User: The target is a DNA-binding Lrp family transcriptional regulator from Rhizobiaceae, possibly just one domain of it, and the binder is an antibody Fv.

Target: MKPIFVQLRCKPGKTYEVADAIYKTELVSELYSTSGEWDLLLKVYISDEAEIGRFVNEKIACIPGIERSLTTITFTAF

Starting design: VH: QVQLVQSGAEVKKPGASVKVSCKASGYTFTDFDIHWVRQAPGQGLEWMGYIYPDDGKTKYAQNFQDRVTMTRDTSISTAYMELSRLRSDDTAVYYCARLNLLLGSFGFAYWGQGTTVTVSS VL: DIVMSQSPSSLSASVGDRVTITCKSSQSVYDENLGRFLLAWYQQKPGKSPKLLIYWASKLQSGVPDRFSGSGSGTDFTLTISSLQPEDFATYYCQQQSGYATFGQGTKLEIK

Co-folded model of the target and the binder:
């Protein structure tokens, strides 16, 4: 399994609905509401076999109520 | 709610093949690896490999590389493990299992009920 | 390949006893990307599927009683049951997850 971080910008009034849908996927180990440009921050563990871009597009970004997403790939945990 | 239901017991002769099924429910089948683990009578657990159902990519334990094939049918949320050229020491209970990623656990929290395969001459 | 060695292979104990089971890996099971030791413990009763007890060497799986605890680092790990209950008599396995899985040989815990 490998970690990625995903930030989501949600449509107005949709943040809680999106958060609930993401939680129900069981893919997210940590989920936070955030201030500023982004509404949600996700820590996601995915299969070592998964292509990250395809996984995010097909499993996360497709959820109704999401406007934009940003995926951050990490190299080292300190 | 996550449930893995396996096919029934099998009796095989040496040299034959066996194909065990694992039907998943309660989650999105394509999102998670399905692992296969066997246990010979009175013995410990032995990992055989996994399949990622989204694209069908597999990783096999070295001891099984020559004889095991893992497949899936995403239309019925079912994973398969086929072991060929069976020997008597392949007699075991065969399990499918899935990791629990919620809260980052990385342990096999979900197991099928097991499928007994008996290989006898 | 990472070899997992458990000891003892079997153990007799009484209800209320404190029990320790050890697991040693042939090399480190630390994952630098995750910042964790990818070491799990399972309980298995006859005729049943294994049950996850501990992950990340020391984290308790949801629904597992707190008399179970895990510790260790590097290559040496311990499962402790602080006060045995009748339902704890079972076989226990350690397992590493390093892109593939390897289980220890098991430790059978029997009633004295």
């Amino acid at each position: 399994m490998k970690p990625i971080f995903v930030q989501l910008r949600c449509k107005p009034g949709k943040t809680y609905e999106v958060a609930d849908a993401i939680y129900k996927t069981e893919l997210v180990s940590e989920l936070y509401s955030t201030s500023g440009e982004w509404d949600l921050l996700l820590k996601v563990y995915i299969s070592d076999e998964a292509e990250i871009g395809r996984f995010v597009n097909e499993k996360i970004a497709c959820i109704p109520g999401i406007e934009r997403s940003l995926t951050t790939i990490t190299f080292t945990a300190f | 709610q996550v449930q893995l239901v396996q096919s029934g017991a099998e009796v095989k002769k040496p040299g034959a093949s066996v194909k065990v099924s694992c039907k998943a429910s309660g989650y999105t089948f394509t999102d998670f690896d399905i692992h296969w683990v066997r246990q010979a009578p009175g013995q410990g657990l032995e990992w055989m490999g996994y399949i990622y159902p989204d694209d069908g990519k597999t990783k096999y334990a070295q001891n099984f590389q020559d004889r095991v094939t893992m497949t899936r049918d995403t239309s019925i949320s079912t994973a398969y493990m086929e072991l060929s050229r069976l020997r008597s020491d392949d007699t075991a209970v065969y399990y499918c299992a899935r990791l629990n990623l919620l809260l980052g656990s990385f342990g096999f929290a979900y197991w099928g009920q097991g499928t007994t395969v008996t290989v006898s001459s | 390949d990472i070899v997992m060695s458990q000891s003892p292979s079997s153990l007799s104990a009484s209800v209320g006893d404190r029990v320790t089971i050890t697991c040693k890996s042939s090399q480190s099971v630390y994952d630098e990307n995750l910042g964790r030791f990818l070491l799990a413990w399972y309980q298995q009763k006859p005729g049943k599927s294994p049950k996850l007890l501990i992950y990340w060497a020391s984290k308790l799986q949801s629904g597992v009683p707190d008399r179970f605890s895990g510790s260790g680092s590097g290559t040496d790990f311990t499962l402790t049951i602080s006060s045995l209950q009748p339902e704890d008599f079972a076989t226990y396995y350690c397992q590493q997850q390093s892109g593939y899985a390897t289980f220890g040989q098991g430790t059978k815990l029997e009633i004295k």

Where does the antibody sit?

Reply: It covers a site built from helices, strands and loops. The target offers packing surfaces at Met1, Pro3, Tyr23, Leu27 and Tyr45, mixed with polar groups at Glu26, Ser29, Ser47, Glu49 and Lys59. All structures and binding changes here are computed predictions, not laboratory measurements. Numbering runs sequentially along each chain, and each trial is compared with the parent, the best design so far.

User: What do heavy-chain T30V and D33R do together?

Reply: In CDR-H1, Thr30 hydrogen-bonds to target Lys59, and Asp33 to target Ser47. Predicted binding is greatly reduced, and the variant cannot be placed reliably. Removing a hydroxyl and reversing a charge could each disrupt a bond, so neither swap can be singled out.

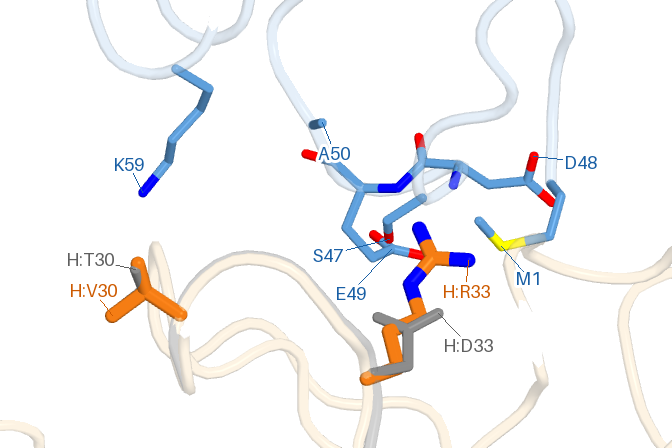
Heavy-chain T30V and D33R on the parent's pose near target Ser47 and Lys59, with old side chains gray, new ones orange and target residues blue. These views use one predicted model apiece and draw its polar contacts as dashes; the text goes by what most predictions agree on, which may be fewer bonds.

User: What about heavy-chain L99W?

Reply: Leu99, in CDR-H3, rests against target Met1. The swap brings a large predicted loss. No dependable pose emerges, but tryptophan may be too bulky for the space leucine fills.

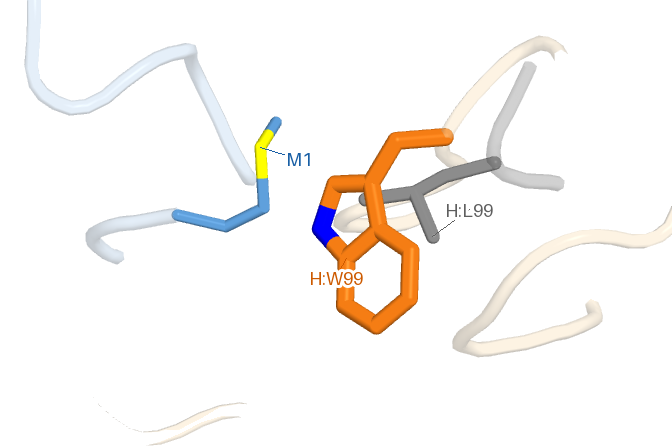
Heavy-chain L99W laid onto the parent's pose beside target Met1.

User: And heavy-chain Y50P with D55S?

Reply: In CDR-H2, Tyr50 lies against target Glu49 and hydrogen-bonds to it, while Asp55 only grazes it. The pair underperforms badly in silico, leaving the binding geometry uncertain. Proline lacks the ring and hydroxyl and may distort the backbone, though the other swap could contribute.

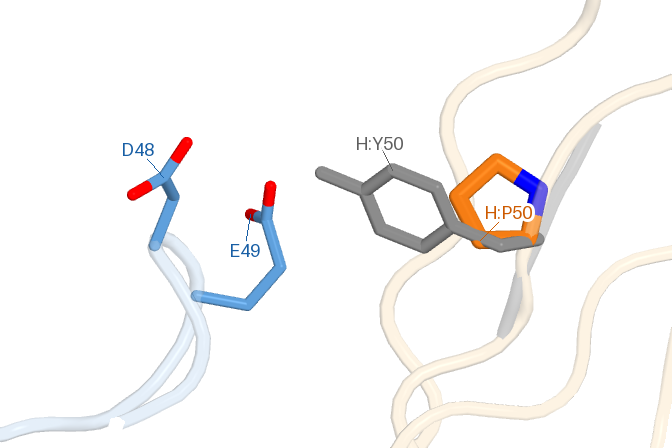
Heavy-chain Y50P on the parent's pose, with target Asp48 and Glu49.

User: How does heavy-chain L103K fare?

Reply: Leu103, in CDR-H3, just brushes target Val28 and Ser29. Predicted binding is improved, and this variant becomes the parent. Lys103 lies against target Tyr23 and makes a backbone-to-backbone hydrogen bond with target Ser29. Light-chain Asn33 also gains contacts with target Thr74 and Phe75, while heavy-chain Leu101 loses target Met1. Lysine's long, positively tipped side chain plausibly suits the aromatic ring and helps the loop settle.

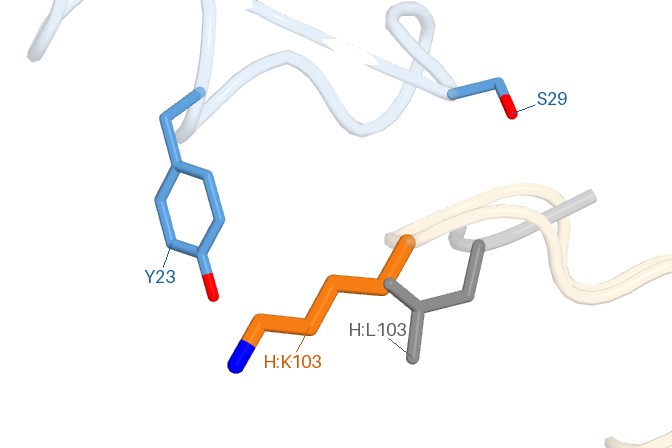
Heavy-chain L103K with target Tyr23 and Ser29.

User: What happens with heavy-chain Y52L and K103E?

Reply: Tyr52, in CDR-H2, covers target Ser47, Glu49 and Ala50, and Lys103 meets target Tyr23 and Ser29. This trial gives a large predicted loss, with no trustworthy pose. Leucine may cover the target loop poorly, and glutamate may be unwelcome near target Glu26.

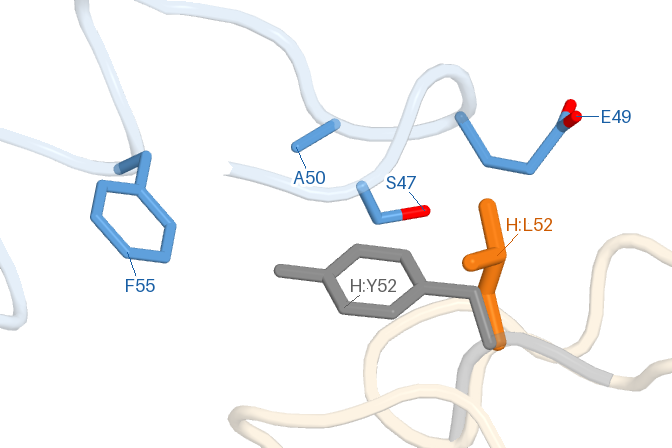
Heavy-chain Y52L on the parent's pose, near target Ser47, Glu49 and Ala50.

User: And heavy-chain Y52Q with G104A?

Reply: Tyr52 covers that same loop, while the backbone of Gly104, in CDR-H3, hydrogen-bonds with target Ser29. Predicted binding is sharply reduced, and the new contacts are unresolved. Losing the ring may matter, or alanine may hinder a backbone shape that glycine adopts easily.

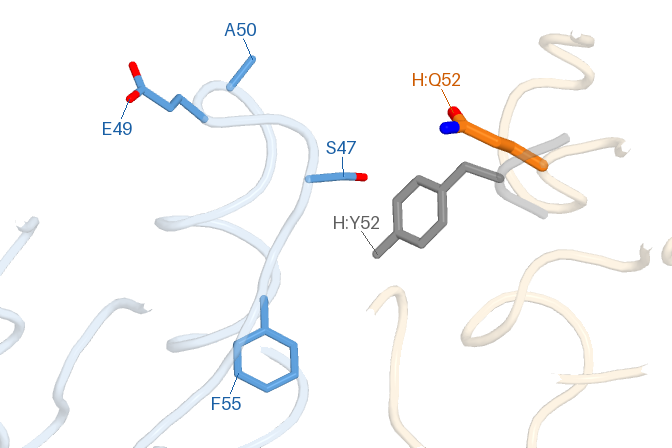
Heavy-chain Y52Q with target Ser47, Glu49, Ala50 and Phe55.

User: What about heavy-chain K103E with light-chain E32S?

Reply: Heavy-chain Lys103 contacts target Tyr23 and Ser29, and light-chain Glu32, in CDR-L1, shares a backbone hydrogen bond with target Ala77. The variant falls far below the parent in silico, without a settled pose. Serine could keep a backbone bond, which makes the charge reversal the likelier cause, although it is not isolated.

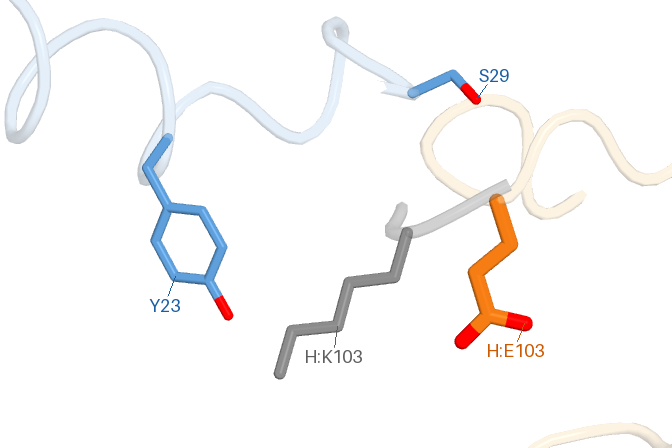
Heavy-chain K103E on the parent's pose, beside target Tyr23 and Ser29.

User: What do heavy-chain Y50K and R98Y do?

Reply: Tyr50 bonds to target Glu49, and Arg98, in CDR-H3, forms a salt bridge with target Glu26. A large predicted loss follows, with no reliable placement. The partners of two target glutamates change at once, and lysine's positive charge apparently cannot compensate.

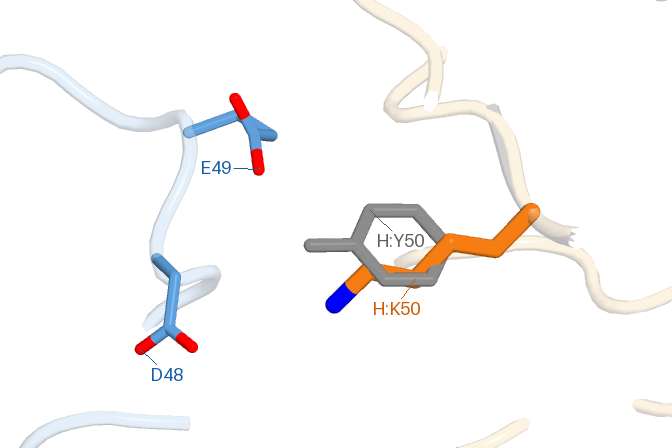
Heavy-chain Y50K on the parent's pose, near target Asp48 and Glu49.

User: How about heavy-chain L102R?

Reply: Leu102, in CDR-H3, nestles against target Tyr23 and Glu26. Arginine greatly reduces predicted binding and leaves the pose in doubt. Despite the nearby glutamate, this spot probably favors uncharged packing, since a partly buried charge is costly.

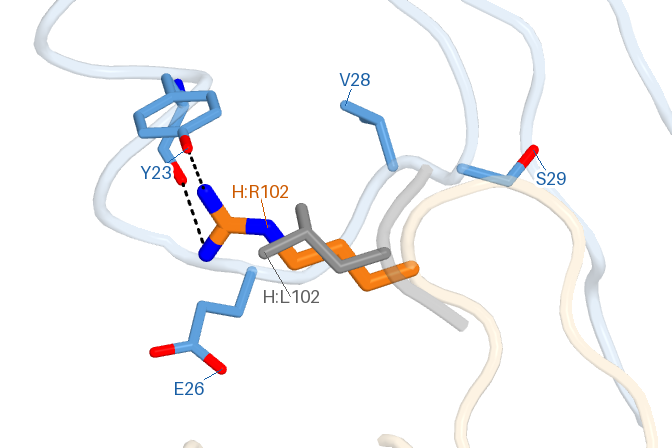
Heavy-chain L102R among target Tyr23, Glu26, Val28 and Ser29.

User: What about heavy-chain D31Y with light-chain L34I?

Reply: Heavy-chain Asp31, in CDR-H1, touches target Leu27 and forms a salt bridge with target Lys59. Light-chain Leu34, in CDR-L1, sits against target Pro3 and Tyr45. The result is a large predicted gain, and both swaps carry forward. Tyr31 gives up the salt bridge but spans target Thr25, Leu27 and Lys59, while Ile34 keeps leucine's partners. Broader aromatic packing may explain the gain, though isoleucine's shape could also help.

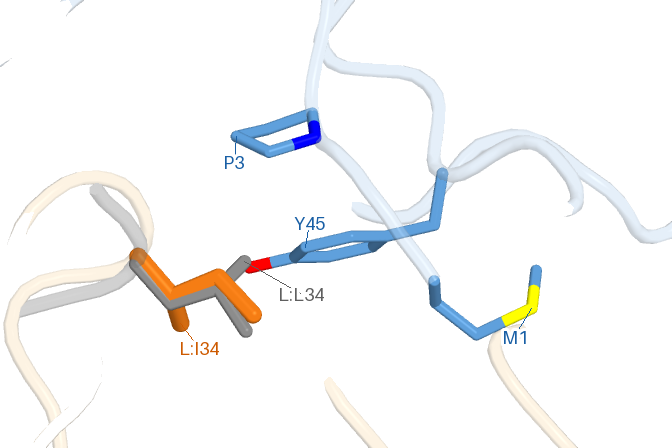
Light-chain L34I with target Met1, Pro3 and Tyr45.

User: And heavy-chain D33E with D55N?

Reply: Asp33 hydrogen-bonds to target Ser47, and Asp55 hardly reaches target Glu49. The pair outperforms in silico, giving a new parent. Glu33 keeps the bond and adds packing against that serine, Asn55 bonds to the backbone of target Glu49, and heavy-chain Leu102 picks up target Val28. Glutamate's extra reach and the removal of a negative charge near target Glu49 are both plausible contributors.

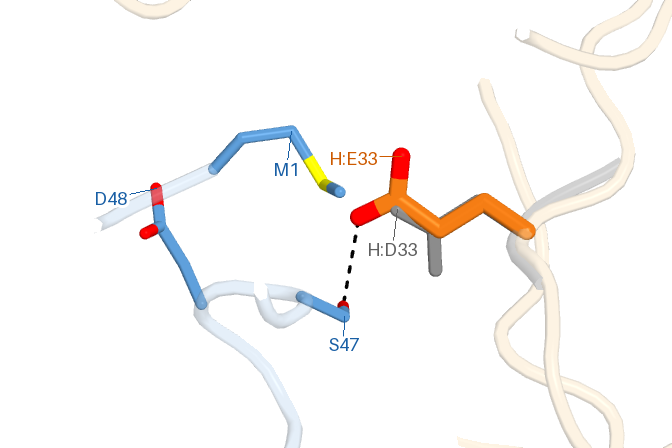
Heavy-chain D33E with target Met1, Ser47 and Asp48.

User: What does heavy-chain L102Y do?

Reply: Leu102 now touches target Tyr23, Glu26 and Val28. Predicted binding is essentially unchanged, so the parent stays. Tyr102 keeps the first two contacts, and the backbone bond of heavy-chain Lys103 shifts from target Ser29 to Val28. A large uncharged residue seems acceptable, suggesting that arginine's problem is more charge than size.

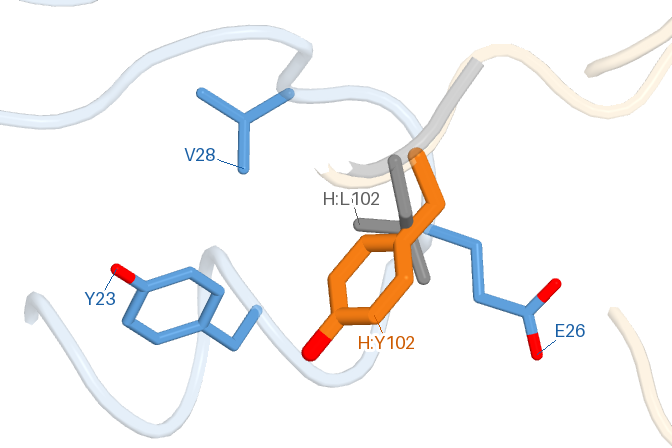
Heavy-chain L102Y with target Tyr23, Glu26 and Val28.

User: How does heavy-chain L99A compare?

Reply: Leu99 leans on target Met1. With alanine, predicted binding is reduced. Ala99 makes no lasting target contact, and heavy-chain Leu102 loses target Val28. Taken with the tryptophan trial, this suggests a space sized for a medium hydrophobic residue.

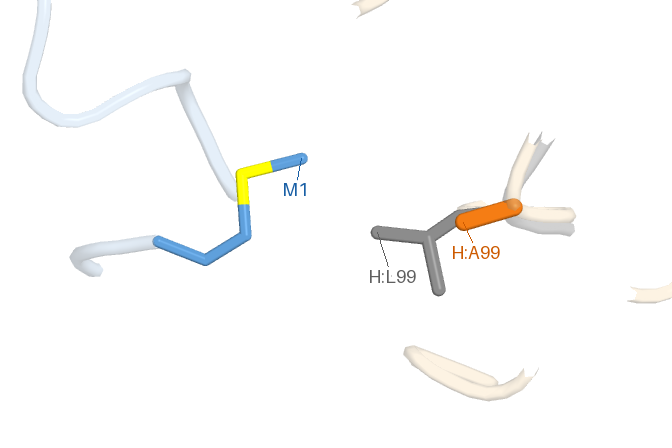
Heavy-chain L99A beside target Met1.

User: And heavy-chain Y50N?

Reply: Tyr50 gives target Glu49 both packing and a hydrogen bond. The variant underperforms in silico. Asn50 has no consistent contact with the target, probably because it is too short to put its polar group where tyrosine holds its hydroxyl.

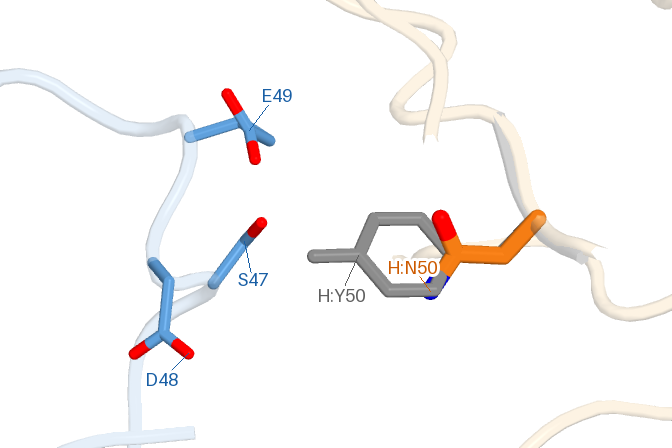
Heavy-chain Y50N with target Ser47, Asp48 and Glu49.

User: What happens with heavy-chain F32E?

Reply: Phe32, in CDR-H1, lies across target Glu26 and Leu27. The swap produces a predicted loss. Glu32 holds neither contact, and the salt bridge from heavy-chain Arg98 to target Glu26 disappears. Heavy-chain Tyr31 and Leu102 also lose target Thr25 and Val28, respectively. The new acid may repel the target glutamate and unsettle the surrounding patch.

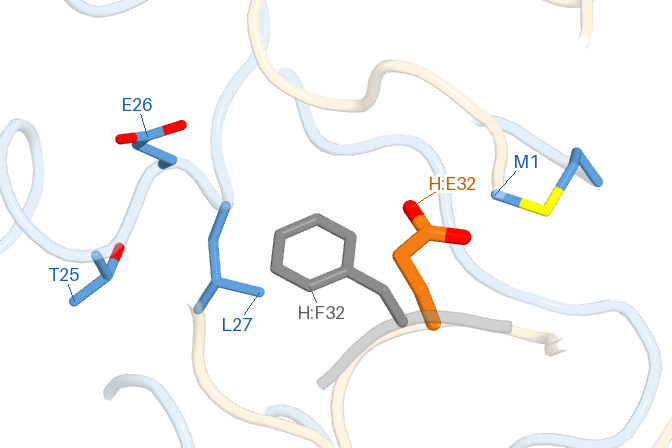
Heavy-chain F32E near target Thr25, Glu26 and Leu27.

User: What about heavy-chain Y31Q with F32H?

Reply: Tyr31 covers target Thr25, Leu27 and Lys59, and Phe32 covers target Glu26 and Leu27. Predicted binding is reduced. Gln31 trades target Thr25 for Phe55, and His32 only skims phenylalanine's partners. Heavy-chain Asp54 moves its salt bridge from target Lys59 to target Arg54, and heavy-chain Leu102 loses target Val28. Smaller, more polar residues probably cover this patch less well, though their separate effects are unknown.

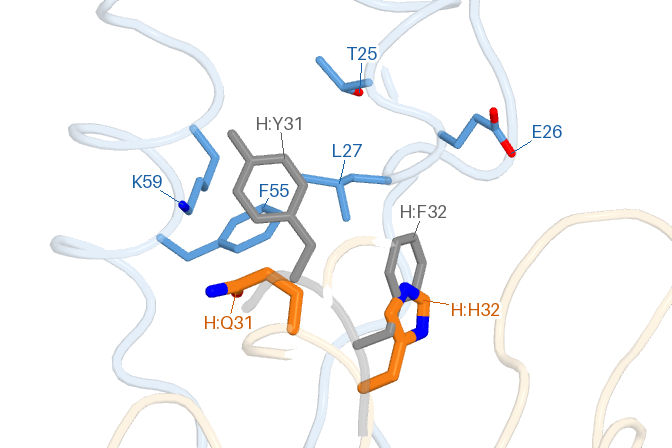
Heavy-chain Y31Q and F32H with target Thr25, Glu26, Leu27, Phe55 and Lys59.

User: And heavy-chain Y27V with light-chain I34T?

Reply: Heavy-chain Tyr27, in CDR-H1, grazes target Glu26, while light-chain Ile34 rests on target Pro3 and Tyr45. The predicted loss is large. Val27 still grazes the glutamate, but Thr34 keeps only target Tyr45. Heavy-chain Tyr31 trades target Thr25 for Phe55, and heavy-chain Asp54 and Leu102 change contacts as in the previous trial. These shifts do not fully explain so large a drop. Threonine may be too polar, or the missing tyrosine may normally support its own loop.

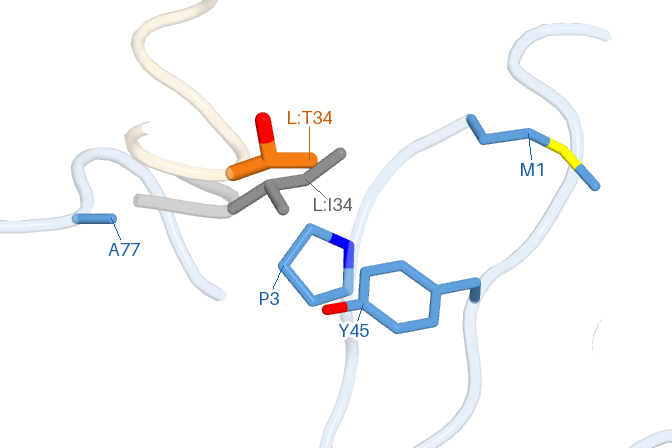
Light-chain I34T with target Met1, Pro3, Tyr45 and Ala77.

User: Which design is best overall?

Reply: It is the current parent, carrying heavy-chain D31Y, D33E, D55N and L103K with light-chain L34I. It far outperforms the starting design in silico, and its interface is predicted with confidence.

Final design: VH: QVQLVQSGAEVKKPGASVKVSCKASGYTFTYFEIHWVRQAPGQGLEWMGYIYPDNGKTKYAQNFQDRVTMTRDTSISTAYMELSRLRSDDTAVYYCARLNLLKGSFGFAYWGQGTTVTVSS VL: DIVMSQSPSSLSASVGDRVTITCKSSQSVYDENIGRFLLAWYQQKPGKSPKLLIYWASKLQSGVPDRFSGSGSGTDFTLTISSLQPEDFATYYCQQQSGYATFGQGTKLEIK

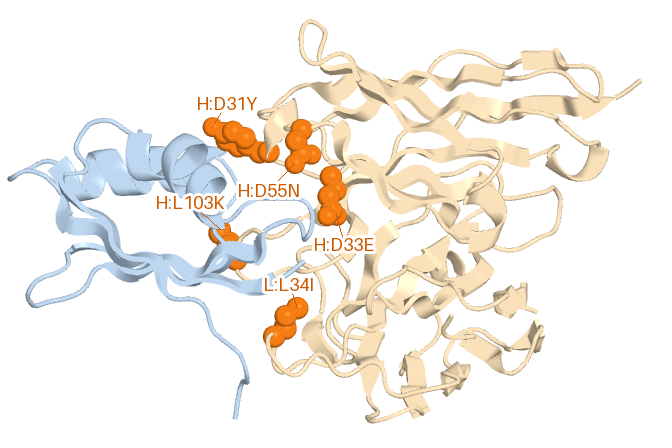
The whole final complex, with the target pale blue, the binder pale orange and side chains that differ from the start as orange spheres.

User: What does this target want from a binder?

Reply: The predictions favor aromatic rings at heavy-chain 31 and 32 over target Leu27, with heavy-chain Arg98 pairing with target Glu26. Along the target loop from Ser47 to Ala50, they favor heavy-chain Tyr50 and Tyr52 for coverage, with heavy-chain Glu33 and Asn55 supplying hydrogen bonds.

In CDR-H3, they favor a medium hydrophobic residue at heavy-chain 99 against target Met1, leucine or tyrosine at 102, and lysine at 103 beside target Tyr23, with the backbone of 103 and 104 bonding to target Ser29. Light-chain Ile34 provides nonpolar contact with target Pro3 and Tyr45. Heavy-chain Leu101 and Phe106 and light-chain Trp56 also surround that tyrosine, although no trial varies them.

Single swaps argue against a much larger or smaller residue at heavy-chain 99, arginine at 102, glutamate at 32 and a short polar residue at 50. With less certainty, because the swaps come in pairs, the predictions also disfavor reversing the charge at heavy-chain 33 or 103, removing the ring at heavy-chain 52, and making light-chain 34 polar.